Mutations in a minibinder designed against a Ruminococcus difficilis protein

The target was a nucleotidyltransferase domain-containing protein from Ruminococcus difficilis.

Target sequence: MQVWFYPEFSRHFGRYYRKGVVVMPTRSEIENTIKALLVRYNAEYALLFGSYARGEETPDSDIDVVVFGGKNFKKSNIFAFAEDLREALGINADVFEISEVDKGSPLYENLMNEGIEILR

Starting binder sequence: QEEDEDDEEFRDILEVVKKILEKTLKKLKKFGSEAVEKIEKAYDDFVADAEPYLKKHKKKGRKYIYGKVNKFLKKLREFSEEIQAAKKQ

Predicted starting complex, target first:
């Protein structure tokens, strides 16, 4: 049996699976985790956006975050930030540093329309 | 001067990716050498694809490298979860 050919059993990134129950992180857990990571990596603040910001998340939803790193943030650490966030919350996350975001893009518009500010 | 800063950033990126890889390989070691070998090959392919930009300081190289890093890390996560889910039974 080649168990890694059953994608529906492998699609839940680190989520706690107990007899068909999927545990989704709360807004408070998300915000507190991001605050801790902002401190760990010397970043200034972040915007939460997407389905979790709108209250429309499902078990398959990713967490969408843009980090405003600032002058003390080593930009290469954005990848470590993202992996720490995923590990801590047990759910996939799309994490960008603001310099990766073009001001004319749909991503930028989403940030401006629905971004929830998370301060360290 | 700016070229030197790009080189340093690309080296920093690879160091971060390598730490993430080593952490993942530690989790997967107990599931056999085939999983480890597949991931090590995927990492080597990622480096070979990305290395020209580390040495050439090309314009738009940052977005290209970030894209390649994100794709590799996504594949790594997906494979790691497939292996762990399969072994949980």
């Amino acid at each position: 049996m080649q168990v890694w050919f059953y994608p529906e059993f492998s699609r839940h990134f680190g989520r706690y699976y107990r007899k068909g129950v999927v545990v989704m992180p709360t807004r408070s857990e998300i915000e507190n985790t991001i605050k801790a990571l902002l401190v760990r990596y010397n970043a200034e603040y972040a915007l939460l956006f997407g389905s979790y910001a709108r209250g429309e998340e499902t078990p398959d939803s990713d967490i969408d975050v843009v980090v405003f790193g600032g002058k003390n943030f080593k930009k290469s650490n954005i990848f470590a930030f993202a992996e720490d966030l995923r590990e801590a919350l047990g759910i996939n996350a799309d994490v960008f540093e603001i310099s990766e975001v073009d001001k004319g893009s749909p991503l930028y518009e989403n940030l401006m329309n629905e971004g929830i500010e998370i301060l360290r | 001067q700016e070229e030197d800063e790009d080189d340093e950033e690309f080296r920093d990126i690879l160091e971060v990716v390598k730490k993430i890889l080593e952490k993942t390989l530690k989790k997967l070691k107990k599931f056999g050498s085939e999983a480890v070998e597949k991931i090590e090959k995927a990492y080597d392919d990622f480096v070979a694809d990305a290395e020209p930009y580390l040495k050439k300081h090309k314009k738009k190289g940052r977005k290209y490298i970030y894209g390649k890093v994100n794709k590799f890390l996504k594949k790594l996560r997906e494979f790691s979860e497939e292996i762990q889910a399969a072994k949980k039974q």

All structures and outcomes described here were computed predictions, not measurements.

The first step put valine in place of the binder's Ile13, leucine in place of both Glu78 and Glu81, and glycine in place of Ala86. Ile13 had rested on target Ser76 and Phe79, Glu78 had no stable partner, and Glu81 and Ala86 had grazed target His12 and Trp4, respectively. This sequence was predicted to bind more loosely than the starting design, which remained the reference. In a shifted pose, Val13 kept both contacts and Leu81 met target Tyr16. The smaller valine or the helix-weakening glycine may have cost more than the leucines gained.

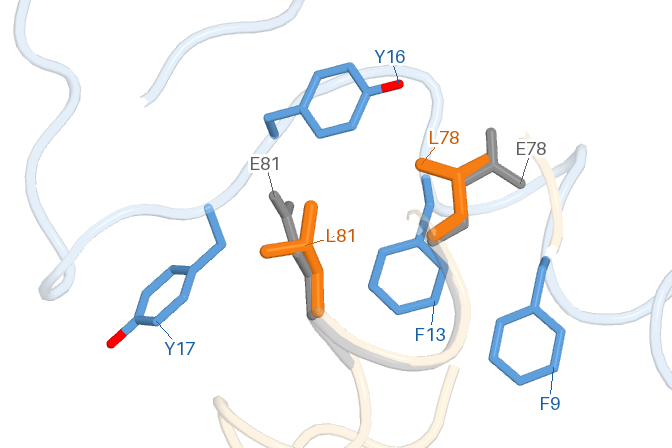
Leucines in place of Glu78 and Glu81 near target Phe9, Phe13, Tyr16 and Tyr17, with the old binder overlaid on the new pose, old side chains gray, new ones orange and target residues blue. Each close-up shows one of several predicted models, with close polar atoms joined by dashes; the text counts only contacts that most of the models share.

Step 2 placed arginine at Lys74, a third-helix binder residue without a stable partner. For this variant, the modelled interface bound about as well, and the reference was kept. The pose moved, but Arg74 also found no partner, consistent with a neutral exchange of positive side chains.

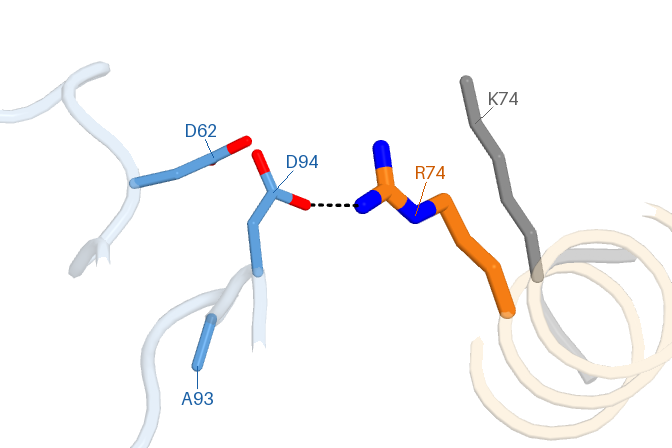
Arginine in place of Lys74, with target Asp62, Ala93 and Asp94.

In step 3, glycine replaced the binder's Asp12, alanine Lys23, valine Glu82 and leucine Ala85. Asp12 and Lys23 had formed salt bridges with target Lys74 and Glu87, respectively, while Glu82 lay against target Trp4 and Ala85 brushed target Phe9. Relative to the reference, predicted binding was far worse, and the mutations were dropped. No reliable complex emerged, perhaps because the first helix lost both salt bridges.

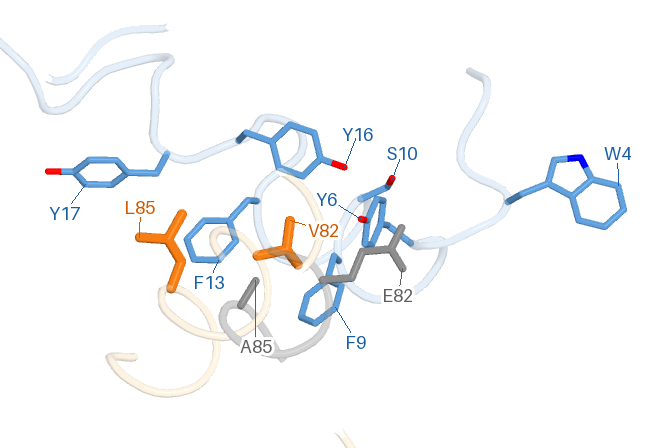
Valine in place of Glu82 and leucine in place of Ala85, with target Trp4, Tyr6, Phe9 and neighbors.

Step 4 tested tyrosine alone in place of the binder's Glu82, the neighbor of target Trp4. With it, the binder was expected to hold the target about equally well, so the reference stood. Tyr82 settled against target Tyr6 and Phe9, but the pose shifted and binder Arg77 lost its salt bridge to target Glu83. The aromatic gain and the electrostatic loss may have cancelled.

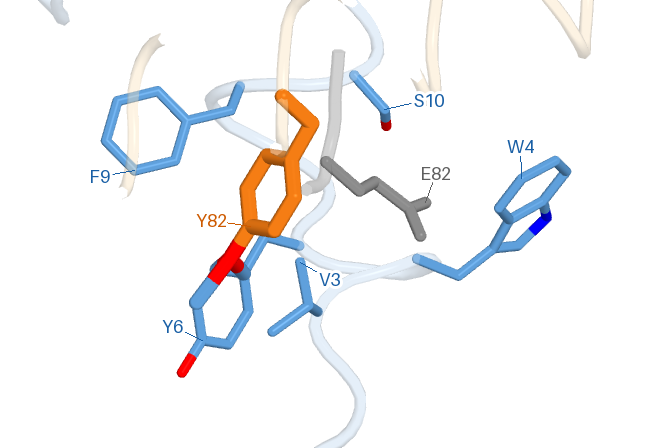
Tyrosine in place of Glu82, with target Trp4, Tyr6, Phe9 and neighbors.

Step 5 introduced aspartate in place of the binder's Glu9, glycine in place of Asp12, isoleucine in place of Val16 and serine in place of Glu78. On the target, Glu9 had skimmed Lys75 and Ser76, Asp12 had paired with Lys74, and Val16 had touched Ser76 and Ala80; Glu78 was free. The reference was predicted to be much the better binder and was retained. The variant could not be placed reliably. Gly12, shared with step 3, was a plausible but unproven cause.

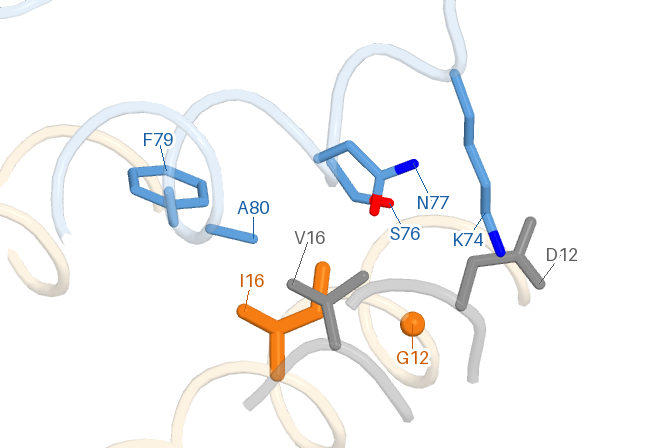
Isoleucine in place of Val16 and glycine in place of Asp12, with target Lys74, Ser76, Ala80 and neighbors.

Step 6 put proline in place of Val69, which sat in the binder's third helix against target Phe79. The mutation produced far looser predicted binding and was discarded. No dependable pose was found. Proline lacks a backbone amide hydrogen and probably distorted the helix where it met the target's ring.

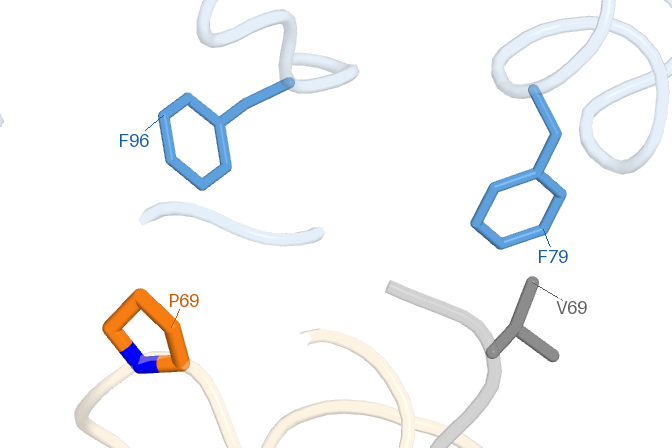
Proline in place of Val69, overlaid on the earlier pose, with target Phe79 and Phe96.

Step 7 combined arginine in place of the binder's Lys23, phenylalanine in place of Asp49, aspartate in place of Glu81 and tyrosine in place of Glu82. Lys23 had paired with target Glu87, Asp49 had no stable partner, Glu81 had grazed target His12, and Glu82 had touched target Trp4. This sequence was predicted to bind more tightly and became the reference. In a new pose, Arg23 bridged to target Asp84, Phe49 covered target Met1, Tyr82 met target Tyr16, and Asp81 was free. Binder Lys27 paired with target Glu87, and binder Arg77 no longer crowded the like-charged target Arg86. Added nonpolar contact and better charge pairing may both have helped. No single mutation could be credited, and Tyr82 alone had been neutral.

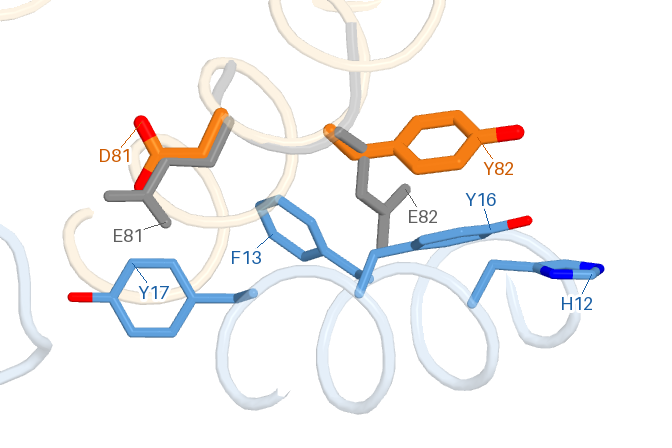
Tyrosine in place of Glu82 and aspartate in place of Glu81, with the old binder overlaid on the new pose, near target His12, Phe13, Tyr16 and Tyr17.

In step 8, phenylalanine replaced the binder's Asp12, leucine Ile13, glutamine Leu73 and asparagine Arg77. Asp12 had paired with target Lys74, Ile13 and Leu73 had pressed on target Phe79, and Arg77 had bridged target Glu83 and Glu87. The variant's interface was predicted to bind far worse, and it was set aside. Its placement was uncertain, possibly because it gave up salt bridges while bringing a polar amide to the target's aromatic ring.

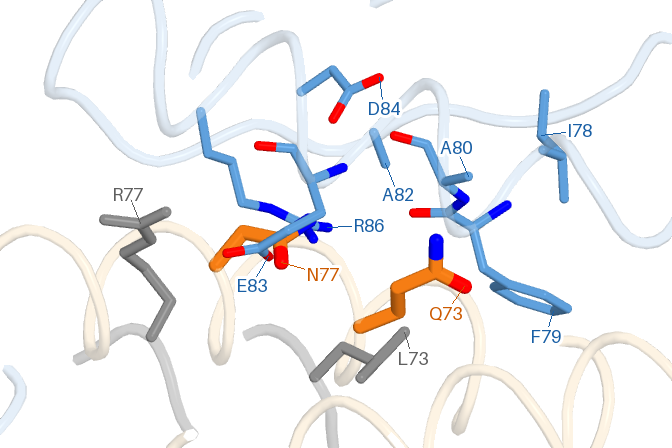
Asparagine in place of Arg77 and glutamine in place of Leu73, overlaid on the earlier pose, with target Phe79, Glu83, Arg86 and neighbors.

Step 9 put leucine in place of Tyr66, a third-helix binder residue touching target Ile78, Phe79 and Glu100. Relative to the reference, it was predicted to bind better and was carried forward. Of those partners, Leu66 kept only Phe79. However, binder Arg62 gained a salt bridge with target Glu100 and was no longer close to target Lys75, while binder Ile13 regained the contact with target Ser76 lost in step 7. The smaller side chain probably let its neighbors settle more favorably.

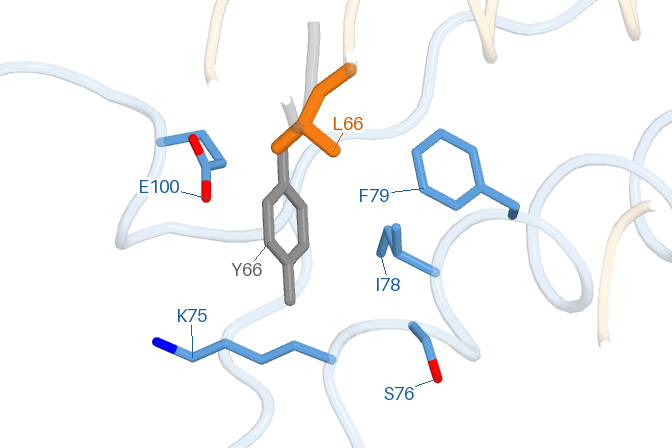
Leucine in place of Tyr66, with target Ile78, Phe79, Glu100 and neighbors.

Step 10 introduced lysine in place of the binder's Ile13, leucine in place of both Val16 and Phe46, and asparagine in place of Phe79. Ile13 and Val16 had shared target Ser76 and Phe79, with Val16 also reaching Ala80. Phe46 had no stable partner, and the binder's own Phe79 lay on target Phe13. With these mutations, the binder was expected to hold the target much less well, and they were dropped. No credible pose remained, perhaps because charged or polar groups had replaced nonpolar ones at two aromatic contacts.

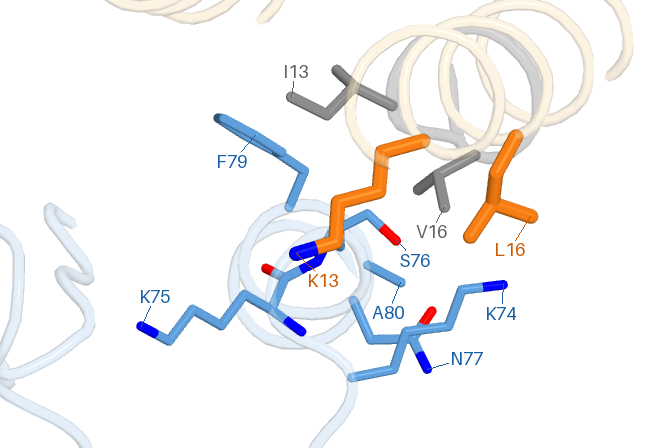
Leucine in place of Val16 and lysine in place of Ile13, overlaid on the earlier pose, with target Ser76, Phe79, Ala80 and neighbors.

In step 11, methionine replaced the binder's Phe46, arginine Tyr64, glutamine Asn70 and phenylalanine Lys75. Phe46 had no target partner, Tyr64 hydrogen-bonded to the backbone of target Met1, Asn70 hydrogen-bonded to target Arg86 and Asp94, and Lys75 skimmed target Phe9 and Ser10. The reference was predicted to outperform this variant by a wide margin and was kept. The pose shifted, Gln70 turned to target Phe79 and the Val95 backbone, and Phe75 made only glancing contacts. Both Arg64 and binder Phe49 were out of contact with target Met1. The lost hydrogen bonds may have contributed, though the mutations were not separated.

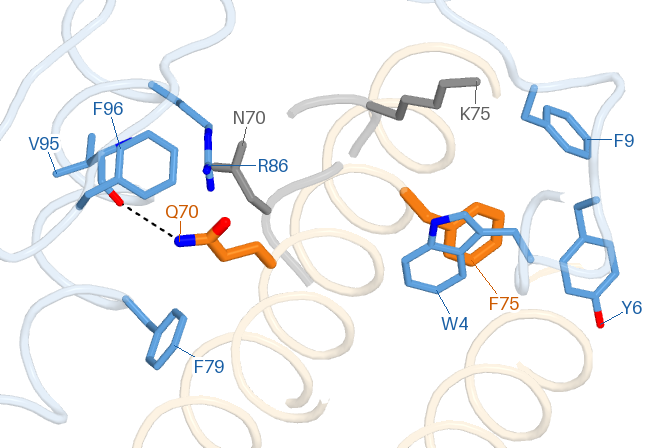
Glutamine in place of Asn70 and phenylalanine in place of Lys75, with target Phe9, Phe79, Arg86, Val95 and neighbors.

Step 12 put aspartate in place of the binder's Asn70, the hydrogen-bonding partner of target Arg86 and Asp94. The mutation produced roughly equivalent predicted binding and was not adopted. Asp70 formed a salt bridge with Arg86 but lay near the negative Asp94, and binder Lys74 lost a salt bridge with target Asp62. Attraction and repulsion probably offset each other.

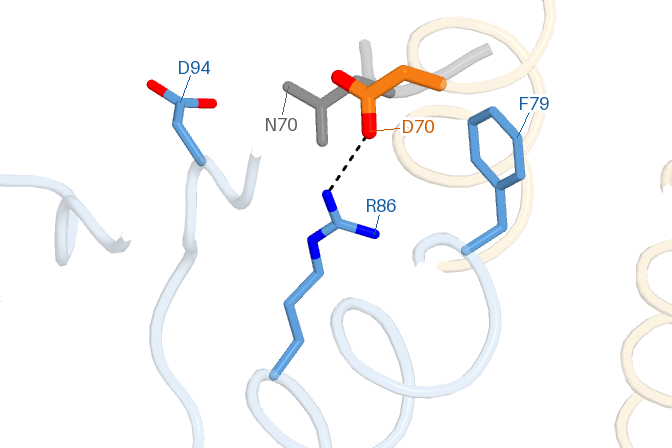
Aspartate in place of Asn70, with target Phe79, Arg86 and Asp94.

Step 13 put lysine in place of the binder's Glu78, which by then hydrogen-bonded to target Asn92. This sequence was predicted to bind more loosely, leaving the reference unchanged. Lys78 lay against target Tyr17 instead. That contact apparently did not repay the loss of a carboxylate able to accept the hydrogen bond.

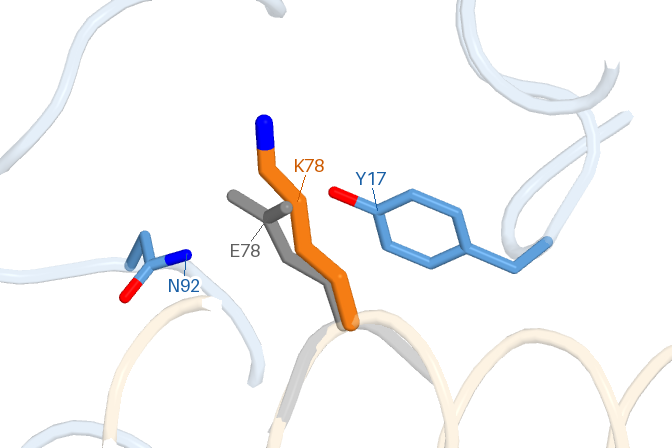
Lysine in place of Glu78, with the old binder overlaid on the new pose, near target Tyr17 and Asn92.

In step 14, threonine replaced the binder's Val16, aspartate Lys27, isoleucine Lys38 and phenylalanine Tyr64. Val16 had touched target Ser76, Phe79 and Ala80, Lys27 had paired with target Glu87, Lys38 was free, and Tyr64 had bonded to the target's Met1 backbone. The modelled interface bound far worse, and the variant was discarded. Thr16 kept only Ala80, Asp27 faced the like-charged Glu87, and Phe64 lacked the hydroxyl for its hydrogen bond. Ile38 merely grazed target His12, Phe13 and Tyr16. Any of the three losses could have mattered.

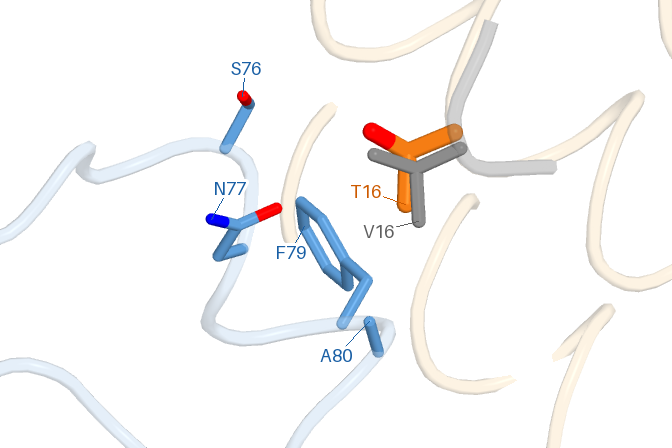
Threonine in place of Val16, with target Ser76, Asn77, Phe79 and Ala80.

Step 15 put tyrosine in place of the binder's Arg77, which lay along target Glu83, Arg86 and Glu87 and bridged both glutamates. Relative to the reference, predicted binding was far worse, and the mutation was dropped. No trustworthy pose was obtained. As with asparagine in step 8, an uncharged side chain presumably could not satisfy this acidic pair.

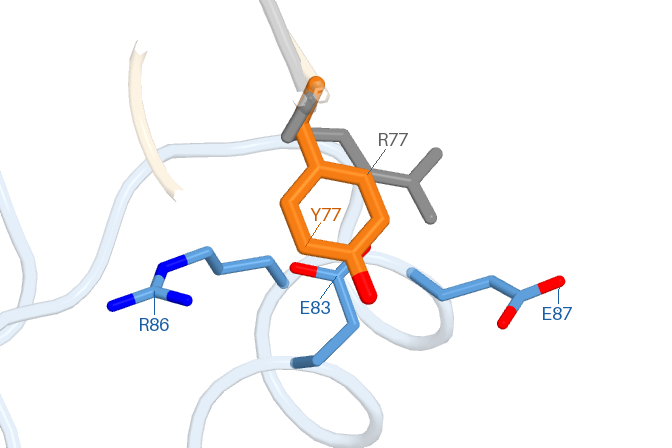
Tyrosine in place of Arg77, overlaid on the earlier pose, with target Glu83, Arg86 and Glu87.

Step 16 put tyrosine in place of Phe46, a second-helix binder residue with no stable target contact. With it, the binder was expected to hold the target far less well, so the reference stood. Tyr46 also made no contact, but the pose shifted and binder Phe49 left target Met1. Contacts did not explain so large an effect. Since leucine and methionine here had also appeared in poor variants, Phe46 may have supported the binder's own fold.

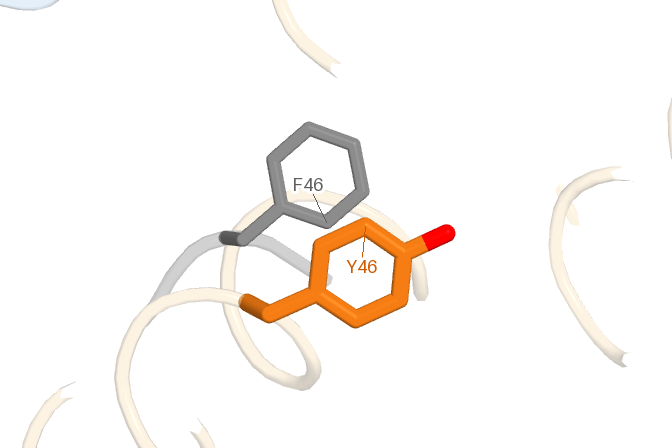
Tyrosine in place of Phe46, with no target residue near enough to be drawn.

Step 17 introduced tryptophan in place of the binder's Tyr53, tyrosine in place of both Lys68 and Leu73, and asparagine in place of Tyr82. The first two had no stable target partners, whereas Leu73 touched target Phe79 and Tyr82 touched target Tyr16. The reference was predicted to be much the stronger binder and was retained. The variant had no reliable placement. Crowding at position 73 or loss of the ring at 82 may have been responsible.

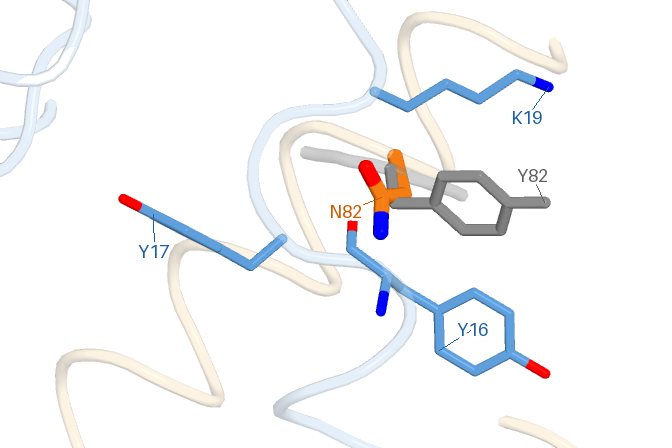
Asparagine in place of Tyr82, overlaid on the earlier pose, with target Tyr16, Tyr17 and Lys19.

Step 18 put tyrosine in place of the binder's Phe79, which rested on target Phe13. The mutation produced about the same predicted binding and was not adopted. Tyr79 kept that contact, suggesting that either ring sufficed. Binder Phe49 lost target Met1 without evident cost, as it had in step 12.

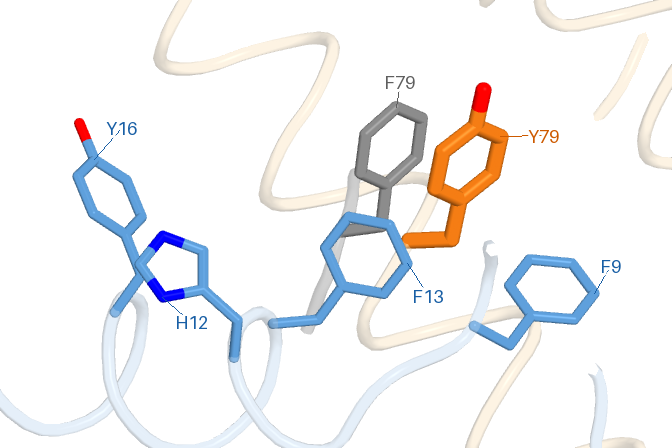
Tyrosine in place of binder Phe79, with target Phe9, His12, Phe13 and Tyr16.

The best design was that of step 9, carrying Arg23, Phe49, Leu66, Asp81 and Tyr82. It had a confidently modelled interface and was predicted to bind far better than the starting design.

Final binder sequence: QEEDEDDEEFRDILEVVKKILERTLKKLKKFGSEAVEKIEKAYDDFVAFAEPYLKKHKKKGRKYILGKVNKFLKKLREFSDYIQAAKKQ

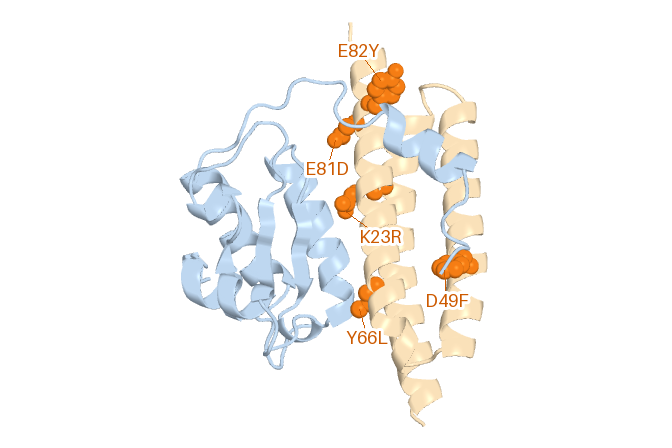
The final complex, with the target pale blue, the binder pale orange and side chains differing from the start as orange spheres.

Overall, the predictions favored aliphatic binder residues around target Phe79, namely Ile13, Val16, Leu66, Val69 and Leu73, with leucine preferred to tyrosine at 66. They also favored positive side chains facing target Glu83, Asp84 and Glu87, most clearly binder Arg77, accompanied by Arg23 and Lys27. Binder Arg62, Lys63 and Lys74 met further acidic groups on the target. Binder Glu78 suited target Asn92, and either asparagine or aspartate served at binder position 70. Aromatic rings at binder positions 79 and 82 lay on target Phe13 and Tyr16, while binder Phe49 and Tyr64 held the target's amino terminus, although their separate contributions were not established.

The predictions disfavored proline at binder position 69, loss of the charge at 77, lysine at 78 and even an added hydroxyl on Phe46. Variants that removed binder Asp12, placed polar groups against target Phe79 or set an acid opposite target Glu87 also fared poorly, though always alongside other mutations.